# Mutating an antibody Fv against a TerB family protein

The target was a TerB family tellurite resistance protein from Bacteroidales, possibly a single domain of it.

Target sequence: MKVNFDKTFKDCFGNEVVNDKTGKATNIAESLCMVIFNLNSMGGVPLPPDKKYALHKICQKIACSPGEVELTTEEGTLLKEIAAEAYSCGAYGQVADIIENNV

Starting Fv: VH: EVQLVESGGGLVQPGRSLRLSCTASGFTFSDHYMSWVRQAPGKGLEWVAEIRNKSNGYHTEYAESVKGRFTISRDDSKSIVYLQMNSLRTEDTALYYCTRRVKTYLPDILLRAYYMDVWGKGTTVTVSS VL: DIQMTQSPSSVSASVGDRVTITCRASQSISNHLNWYQQKPGKAPKLLIYAADYLQSGVPSRFSGSGSGTDFTLTISSLQPEDFASYFCQQDDIYPWTFGGGTKVEME

The predicted pose of the binder on its target:
Amino acid sequence: MKVNFDKTFKDCFGNEVVNDKTGKATNIAESLCMVIFNLNSMGGVPLPPDKKYALHKICQKIACSPGEVELTTEEGTLLKEIAAEAYSCGAYGQVADIIENNV
Amino acid sequence: EVQLVESGGGLVQPGRSLRLSCTASGFTFSDHYMSWVRQAPGKGLEWVAEIRNKSNGYHTEYAESVKGRFTISRDDSKSIVYLQMNSLRTEDTALYYCTRRVKTYLPDILLRAYYMDVWGKGTTVTVSS
Amino acid sequence: DIQMTQSPSSVSASVGDRVTITCRASQSISNHLNWYQQKPGKAPKLLIYAADYLQSGVPSRFSGSGSGTDFTLTISSLQPEDFASYFCQQDDIYPWTFGGGTKVEME
């Protein structure tokens, strides 16, 4: 599947979510890459090495592509799994919508 | 207005049992994870056990030093968390704090964070011969 | 288990001094690091969560920084009520572990 994460998060009123410390809008691709890069555990349990490696490969795809990335169904499912763990309801929903092409 | 009050501490001999209680008020107890943290005299803090809420299956976790001897449980209808302490050892001597573990989301970056925001005053357990 | 190494174990300081406390994790914990203050005979109090977010009601003289393995708590201008012990705590991987503490004492 082809998906594009080079978008900003929106709040529930449609306004860009702004990082108060930088003054910049929060980019979904950048946020996903930072989440993946720093991810050690889910629910307090260490990630197994094969999931760490799969996530590393996904992070490389997102970081190295100027817009659209090609994901397998398995990669999309893994991204939704980690996003559900890492993000609030509204942020997760936006990530999931991009993966499902429901935007 | 948010309060945690521990009780049930005392002096006991090694090998005996004791049950601690922590009564919560001023918040929706059933929505929160609850933990026990202990502090030996003149020592640092040691996390002991945690129990999650109902929507997370009442999942429990224990420090290795207490696993198999201690059991954490909760009664949501009474807003009480318990710590059943069996086979007590002298190294279990400590002030036992009840604490609320909160899940929140960082508003500017939308990521999850956890912390222990409300602590009780603690109840003292002394294990000696 | 993730070891949390805190330094210094104690510091003598005067009102108005800048105090810096460090905490090192034995492996990366991302930003999953909290700071607590404990006054003698009292329960711990949350100061900072997620490495650098200030808890509501905590004075702005407290700040946190760091990510990965190395973290710092700074008190920019020490006040009389800040003489206490300070603990870092990781919440990335069970069991949740605390640093050994730093006692801030009046010089």
């Amino acid at each position: 599947m082809k998906v594009n994460f080079d978008k900003t998060f929106k709040d529930c009123f449609g306004n860009e979510v702004v990082n108060d410390k930088t003054g910049k809008a929060t980019n979904i691709a950048e946020s996903l890459c930072m989440v993946i890069f720093n991810l050690n555990s889910m629910g307090g349990v260490p990630l197994p090495p094969d999931k760490k490696y799969a996530l590393h490969k996904i992070c490389q795809k997102i970081a190295c592509s100027p817009g659209e990335v090609e994901l397998t169904t398995e990669e999309g499912t893994l991204l939704k799994e980690i996003a559900a763990e890492a993000y609030s309801c509204g942020a997760y929903g936006q990530v999931a919508d991009i993966i499902e092409n429901n935007v | 207005e948010v309060q945690l009050v521990e009780s049930g501490g005392g002096l006991v001999q090694p090998g005996r049992s004791l049950r601690l209680s922590c009564t919560a008020s001023g918040f929706t107890f059933s929505d929160h994870y609850m933990s026990w943290v202990r502090q030996a005299p003149g020592k640092g803090l040691e996390w002991v056990a945690e129990i999650r809420n109902k929507s997370n299956g009442y999942h429990t976790e224990y420090a290795e030093s207490v696993k198999g001897r201690f059991t954490i449980s909760r009664d949501d209808s009474k807003s009480i968390v318990y710590l059943q302490m069996n086979s007590l050892r002298t190294e279990d001597t400590a002030l036992y704090y009840c604490t609320r573990r909160v899940k929140t989301y960082l508003p500017d970056i939308l990521l999850r964070a956890y912390y222990m925001d409300v602590w009780g005053k603690g109840t003292t357990v002394t294990v000696s011969s | 288990d993730i070891q949390m190494t805190q330094s210094p174990s104690s510091v003598s300081a005067s009102v108005g001094d800048r105090v810096t406390i460090t905490c090192r994790a034995s492996q990366s914990i991302s930003n999953h690091l909290n700071w607590y203050q404990q006054k003698p005979g009292k329960a711990p109090k949350l100061l900072i969560y997620a490495a650098d977010y200030l808890q509501s009601g905590v004075p702005s003289r407290f700040s946190g920084s760091g990510s990965g393995t190395d973290f710092t708590l700074t008190i920019s201008s020490l006040q009389p009520e800040d003489f206490a012990s300070y603990f870092c705590q990781q919440d990335d991987i069970y069991p949740w572990t605390f640093g050994g503490g730093t006692k801030v004492e009046m010089e």

The site combined helical residues, including V35, N38, A84 to A86 and A91, with loop residues such as F9, V17 to K21, N40, S41, G43, G44, P46, Y87 and S88. Numbering is sequential along each chain and follows no antibody scheme. All structures and binding effects here are computed estimates, still to be confirmed by experiment.

## Design 1: heavy-chain L110G

Heavy-chain L110, in CDR-H3, lay against target F9, V17 and A91 and shared a backbone hydrogen bond with S88. The predicted effect of glycine was negative. No reliable pose emerged, but glycine probably left that hydrophobic patch uncovered and loosened the loop.

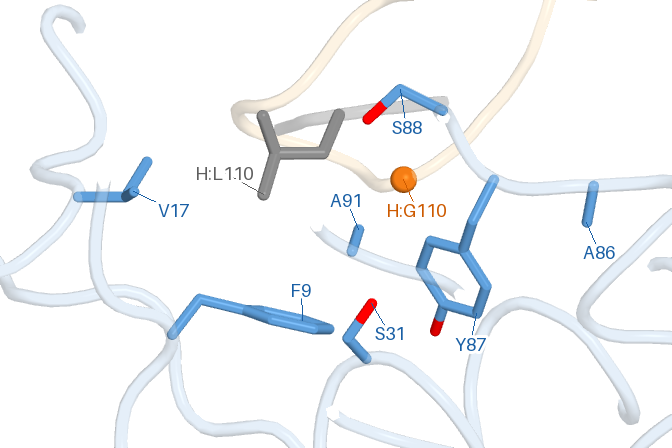
Heavy-chain L110G is laid onto the earlier pose near target F9, V17 and A91, with the old side chain gray, the new residue orange and the target blue. Throughout, dashed lines are the polar contacts of just the one model drawn; the text goes by what most predictions agree on, which may be fewer bonds.

## Design 2: heavy-chain L111E

Next door, heavy-chain L111 rested on target V35, A86 and Y87. Glutamate had a negative predicted effect, so leucine stayed. The new contacts were uncertain, although burying a carboxylate against a largely nonpolar surface would likely be costly.

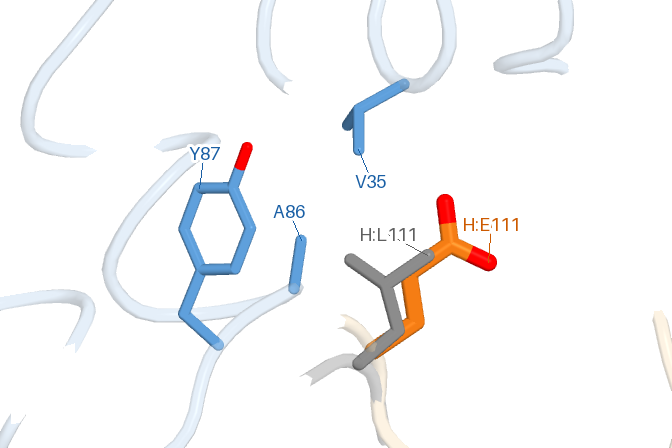
Heavy-chain L111E is shown with target V35, A86 and Y87.

## Design 3: light-chain D92T

In CDR-L3, light-chain D92 hydrogen-bonded to target N40 and S41, also reaching S41 through its backbone. With threonine, the prediction was negative. The variant could not be placed reliably; perhaps a branched, neutral residue could not reproduce the carboxylate's hydrogen bonds.

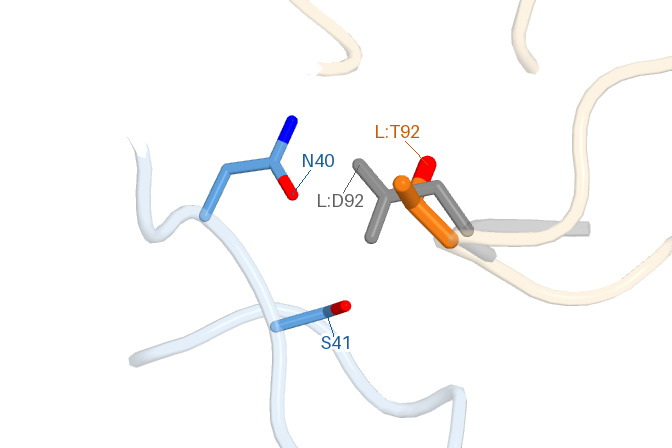
Light-chain D92T appears beside target N40 and S41.

## Design 4: light-chain S30H

Light-chain S30, in CDR-L1, sat against target N38. The predicted effect of histidine was negative, and the mutation was dropped. Without a dependable pose, crowding of the target helix by the ring was only a plausible guess.

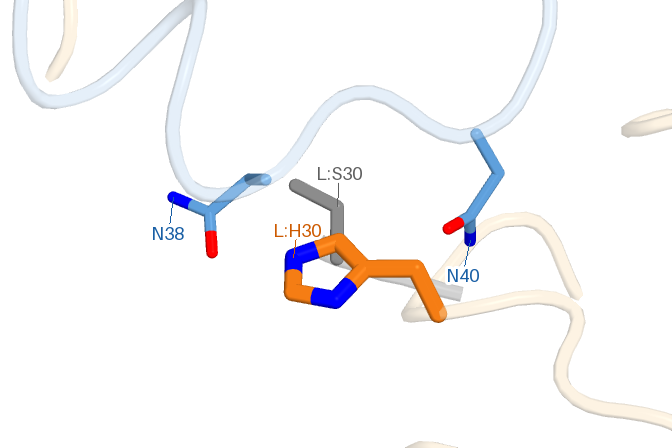
Light-chain S30H is drawn with target N38 and N40.

## Design 5: light-chain S28N

The backbone of light-chain S28, also in CDR-L1, hydrogen-bonded to target N40. Asparagine came out negative in the prediction, leaving the starting Fv as the working design. Its contacts were unresolved, but a larger side chain may have suited this loop less well.

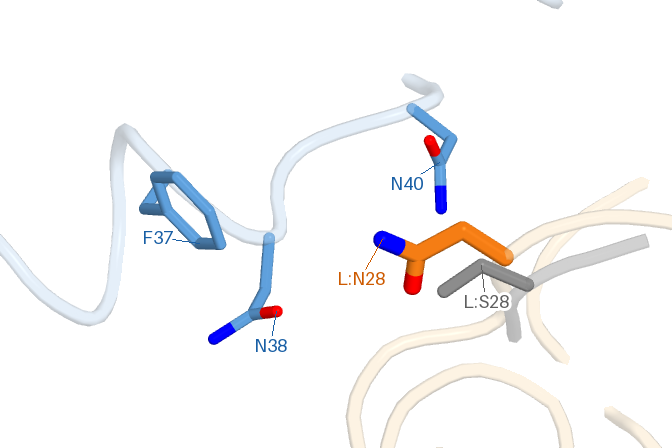
Light-chain S28N is shown near target F37, N38 and N40.

## Design 6: heavy-chain R112K

Heavy-chain R112, in CDR-H3, lay against target E85, formed a salt bridge with it and hydrogen-bonded to its backbone. It also shared a backbone hydrogen bond with target A86. Lysine had a positive predicted effect, and this became the working design.

K112 hydrogen-bonded to the backbones of target A84 and E85, nestled against E85, A86 and Y87, and kept the A86 backbone bond. The salt bridge disappeared, as did the contact between heavy-chain Y105 and target Y87. Lysine's compact ammonium group may have fitted the carbonyls at this helix end well enough to outweigh those losses.

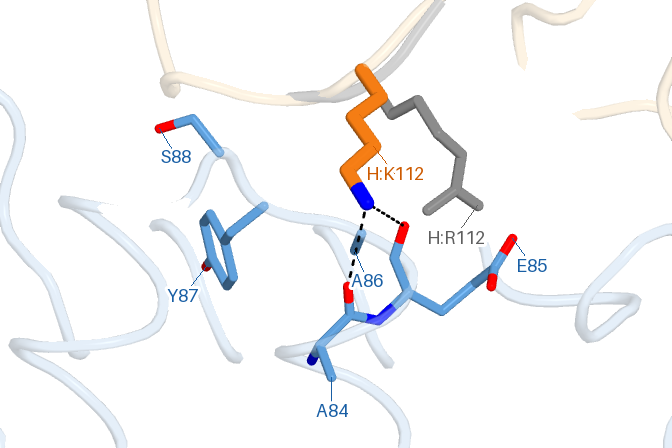
Heavy-chain R112K appears with target A84 through S88.

## Design 7: heavy-chain D108K and light-chain I93R

In the working design, heavy-chain D108 in CDR-H3 touched target N19 and bonded to T26 through its own backbone, while light-chain I93 in CDR-L3 leaned on target P46. Making both basic had a strongly negative predicted effect. No trustworthy pose resulted. Added charge near target K21 or poorer packing on P46 could have contributed, but neither mutation was isolated.

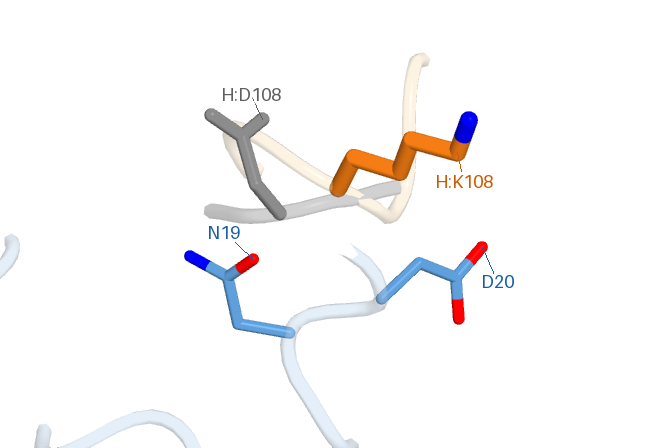
Heavy-chain D108K is drawn beside target N19 and D20.

## Design 8: heavy-chain P107I and light-chain D52T

Heavy-chain P107 in CDR-H3 only grazed target V17 and D20, and light-chain D52 in CDR-L2 formed a salt bridge with target K21. For this pair the predicted effect was strongly negative, and neither was kept. The geometry was uncertain. Threonine cannot form that salt bridge, and losing proline may have relaxed CDR-H3, so either could have been responsible.

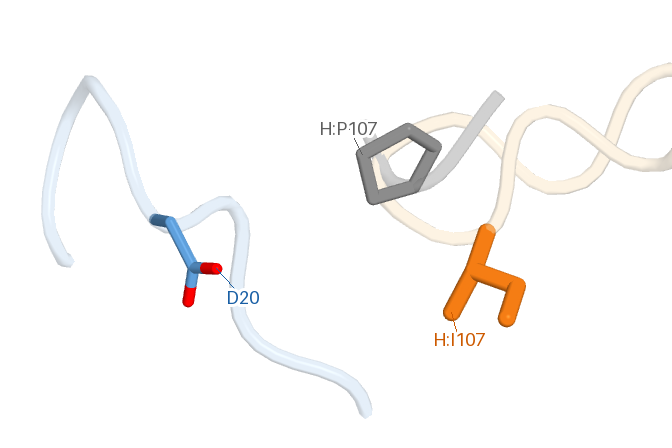
Heavy-chain P107I is shown with target D20.

## Design 9: heavy-chain L110G

This mutation returned, now alongside heavy-chain K112. L110 still covered target F9, V17 and A91 and kept its backbone bond with S88. The predicted effect was strongly negative. Again the complex could not be modelled reliably, and the lysine apparently had not made the leucine's packing dispensable.

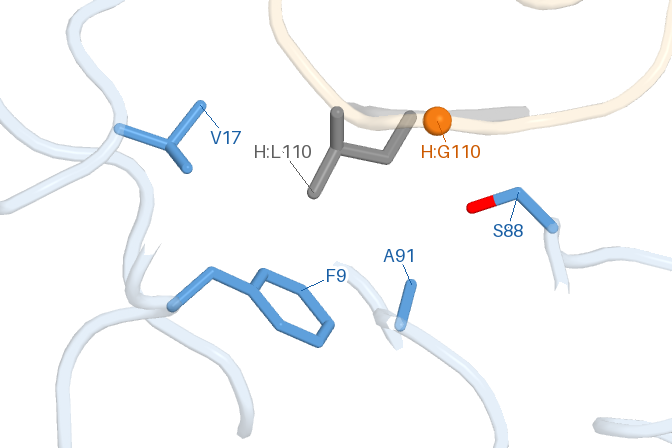
Heavy-chain L110G appears among target F9, V17, S88 and A91.

## Design 10: heavy-chain D108H and light-chain I93T

Heavy-chain D108 contacted target N19 and T26, and light-chain I93 contacted target P46. Histidine and threonine together gave a strongly negative prediction and were discarded. Their contacts could not be assigned. Since this milder pair also fared badly, added positive charge seemed an incomplete explanation for design 7; losing the aspartate, the isoleucine or both would fit the two results.

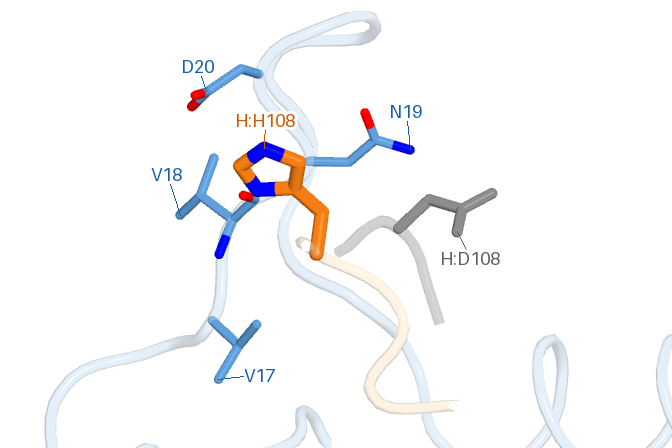
Heavy-chain D108H is drawn with target V17 through D20.

## Design 11: light-chain Y94L

Light-chain Y94, in CDR-L3, lay over target G44, and their backbones were hydrogen-bonded. Leucine's predicted effect was negative, so tyrosine remained. The pose was unclear, but a flat ring may cover an exposed glycine better than a branched side chain does.

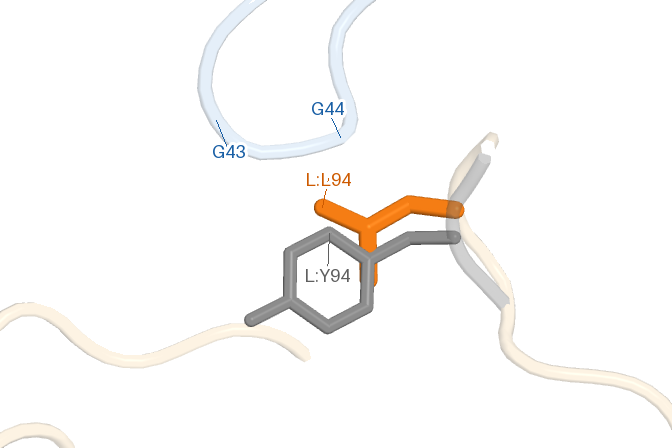
Light-chain Y94L is shown beside target G43 and G44.

## Design 12: light-chain H32K

Light-chain H32, in CDR-L1, had no consistent contact with the target. The predicted effect of lysine was about neutral, and the working design was unchanged. K32 merely brushed target S41, probably too lightly to matter.

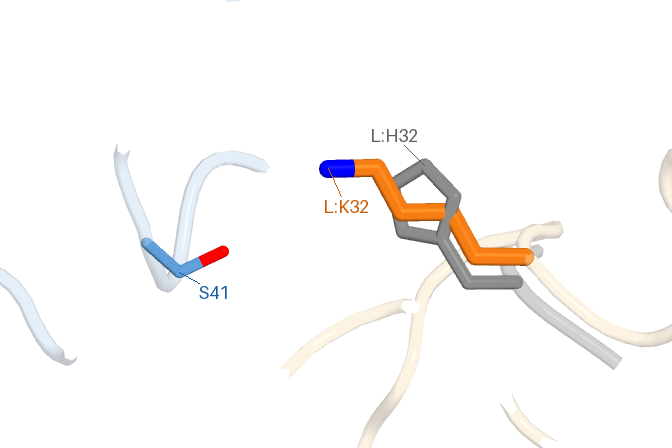
Light-chain H32K appears near target S41.

## Design 13: heavy-chain Y105H and L110G

In CDR-H3, heavy-chain Y105 rested on target S88, while heavy-chain L110 bonded to that serine's backbone and covered target F9, V17 and A91. The combined predicted effect was negative, and both mutations were dropped. No reliable pose was available. Losing the leucine could account for the decline, though the contacts did not explain why it was milder than in design 9.

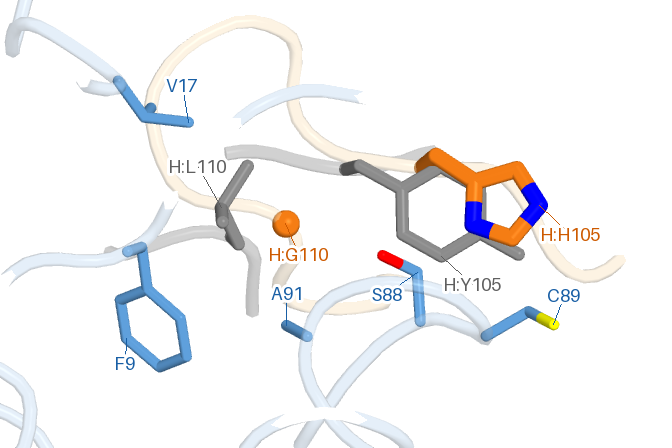
Heavy-chain Y105H and L110G are drawn with target F9, V17, S88, C89 and A91.

## Design 14: light-chain I29V

Light-chain I29, in CDR-L1, made only glancing contact with target N40. Trimming it to valine had a positive predicted effect, and the mutation joined the working design.

V29 touched N40 just as lightly, and the contact changes appeared in CDR-H3. The backbone of heavy-chain I109 gained a hydrogen bond to target S88, and heavy-chain L110 reached target T26. Heavy-chain D108 lost target N19 and T26, and heavy-chain L111 lost target V35. A small shift in docking was possible, but the local contacts did not explain the gain.

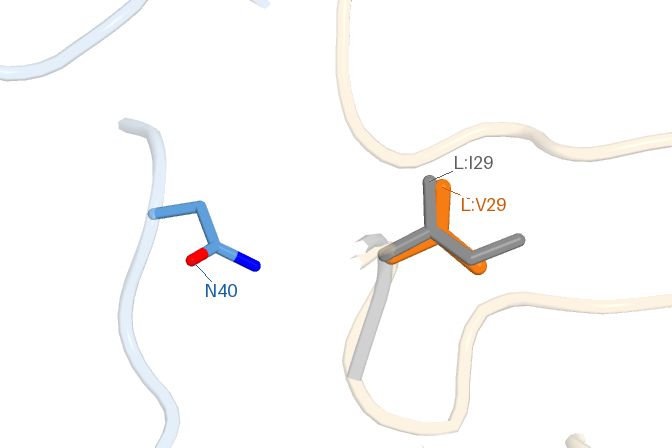
Light-chain I29V is shown with target N40.

## Design 15: heavy-chain K103E and light-chain H32K

Neither heavy-chain K103 in CDR-H3 nor light-chain H32 contacted the target consistently. Together the mutations had a positive predicted effect, and both were carried forward.

E103 made no lasting contact either, and K32 skimmed target S41. Heavy-chain L111 regained target V35, while the contacts gained in design 14 disappeared. H32K alone had been neutral, which hinted at a role for K103E, but that comparison preceded I29V, so the credit belonged to the pair. An indirect electrostatic effect on the loops was one possibility.

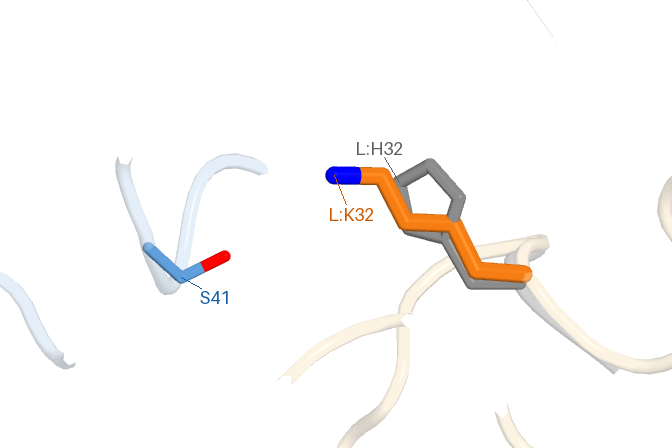
Light-chain H32K is drawn beside target S41.

## Design 16: light-chain S28L

Light-chain S28 still hydrogen-bonded to target N40 through its backbone. With leucine the predicted effect was negative, and serine stayed. L28 preserved the bond, so the contacts offered no explanation. Taken with S28N, the result suggested a preference for a small residue here.

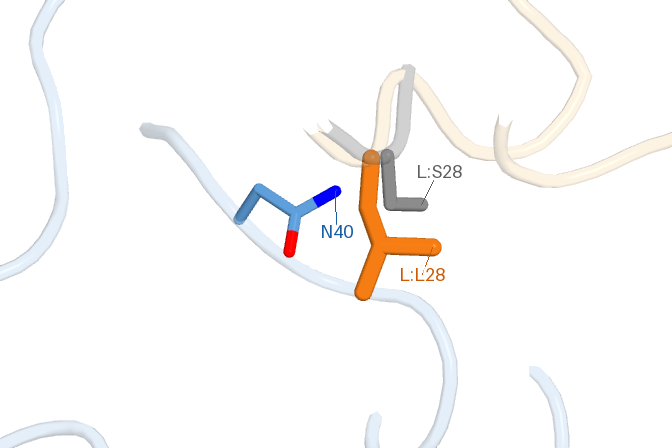
Light-chain S28L appears with target N40.

## The best design and what the predictions favor

Design 15 was the best overall, carrying heavy-chain K103E and R112K with light-chain I29V and H32K. Its predicted binding was far better than the starting Fv's, with moderate confidence in the modelled interface.

Final Fv: VH: EVQLVESGGGLVQPGRSLRLSCTASGFTFSDHYMSWVRQAPGKGLEWVAEIRNKSNGYHTEYAESVKGRFTISRDDSKSIVYLQMNSLRTEDTALYYCTRRVETYLPDILLKAYYMDVWGKGTTVTVSS VL: DIQMTQSPSSVSASVGDRVTITCRASQSVSNKLNWYQQKPGKAPKLLIYAADYLQSGVPSRFSGSGSGTDFTLTISSLQPEDFASYFCQQDDIYPWTFGGGTKVEME

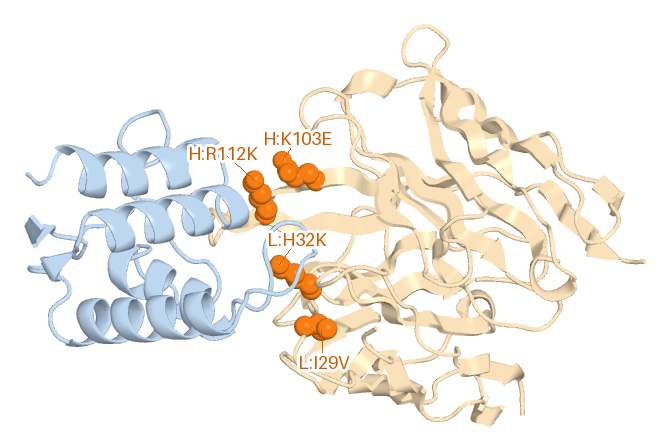
The final complex is shown with the target pale blue, the binder pale orange and the mutated side chains as orange spheres.

On the heavy chain, the predictions favored hydrophobic side chains at 110 and 111, with one leucine covering target F9, V17 and A91 and the other covering V35, A86 and Y87. At 112 they preferred lysine to arginine, directed at the target backbone around A84.

On the light chain, they favored small serines at 28 and 30 beside target N40 and N38, aspartate at 92 for target N40 and S41, and aromatic tyrosine at 94 over target G44. Light-chain V29, and heavy-chain E103 paired with light-chain K32, helped despite little direct contact.

The predictions argued against stripping heavy-chain L110, charging heavy-chain L111 or enlarging those light-chain serines. They also supported keeping heavy-chain P107 and D108, light-chain I93, and light-chain D52 opposite target K21, although that evidence came only from paired mutations.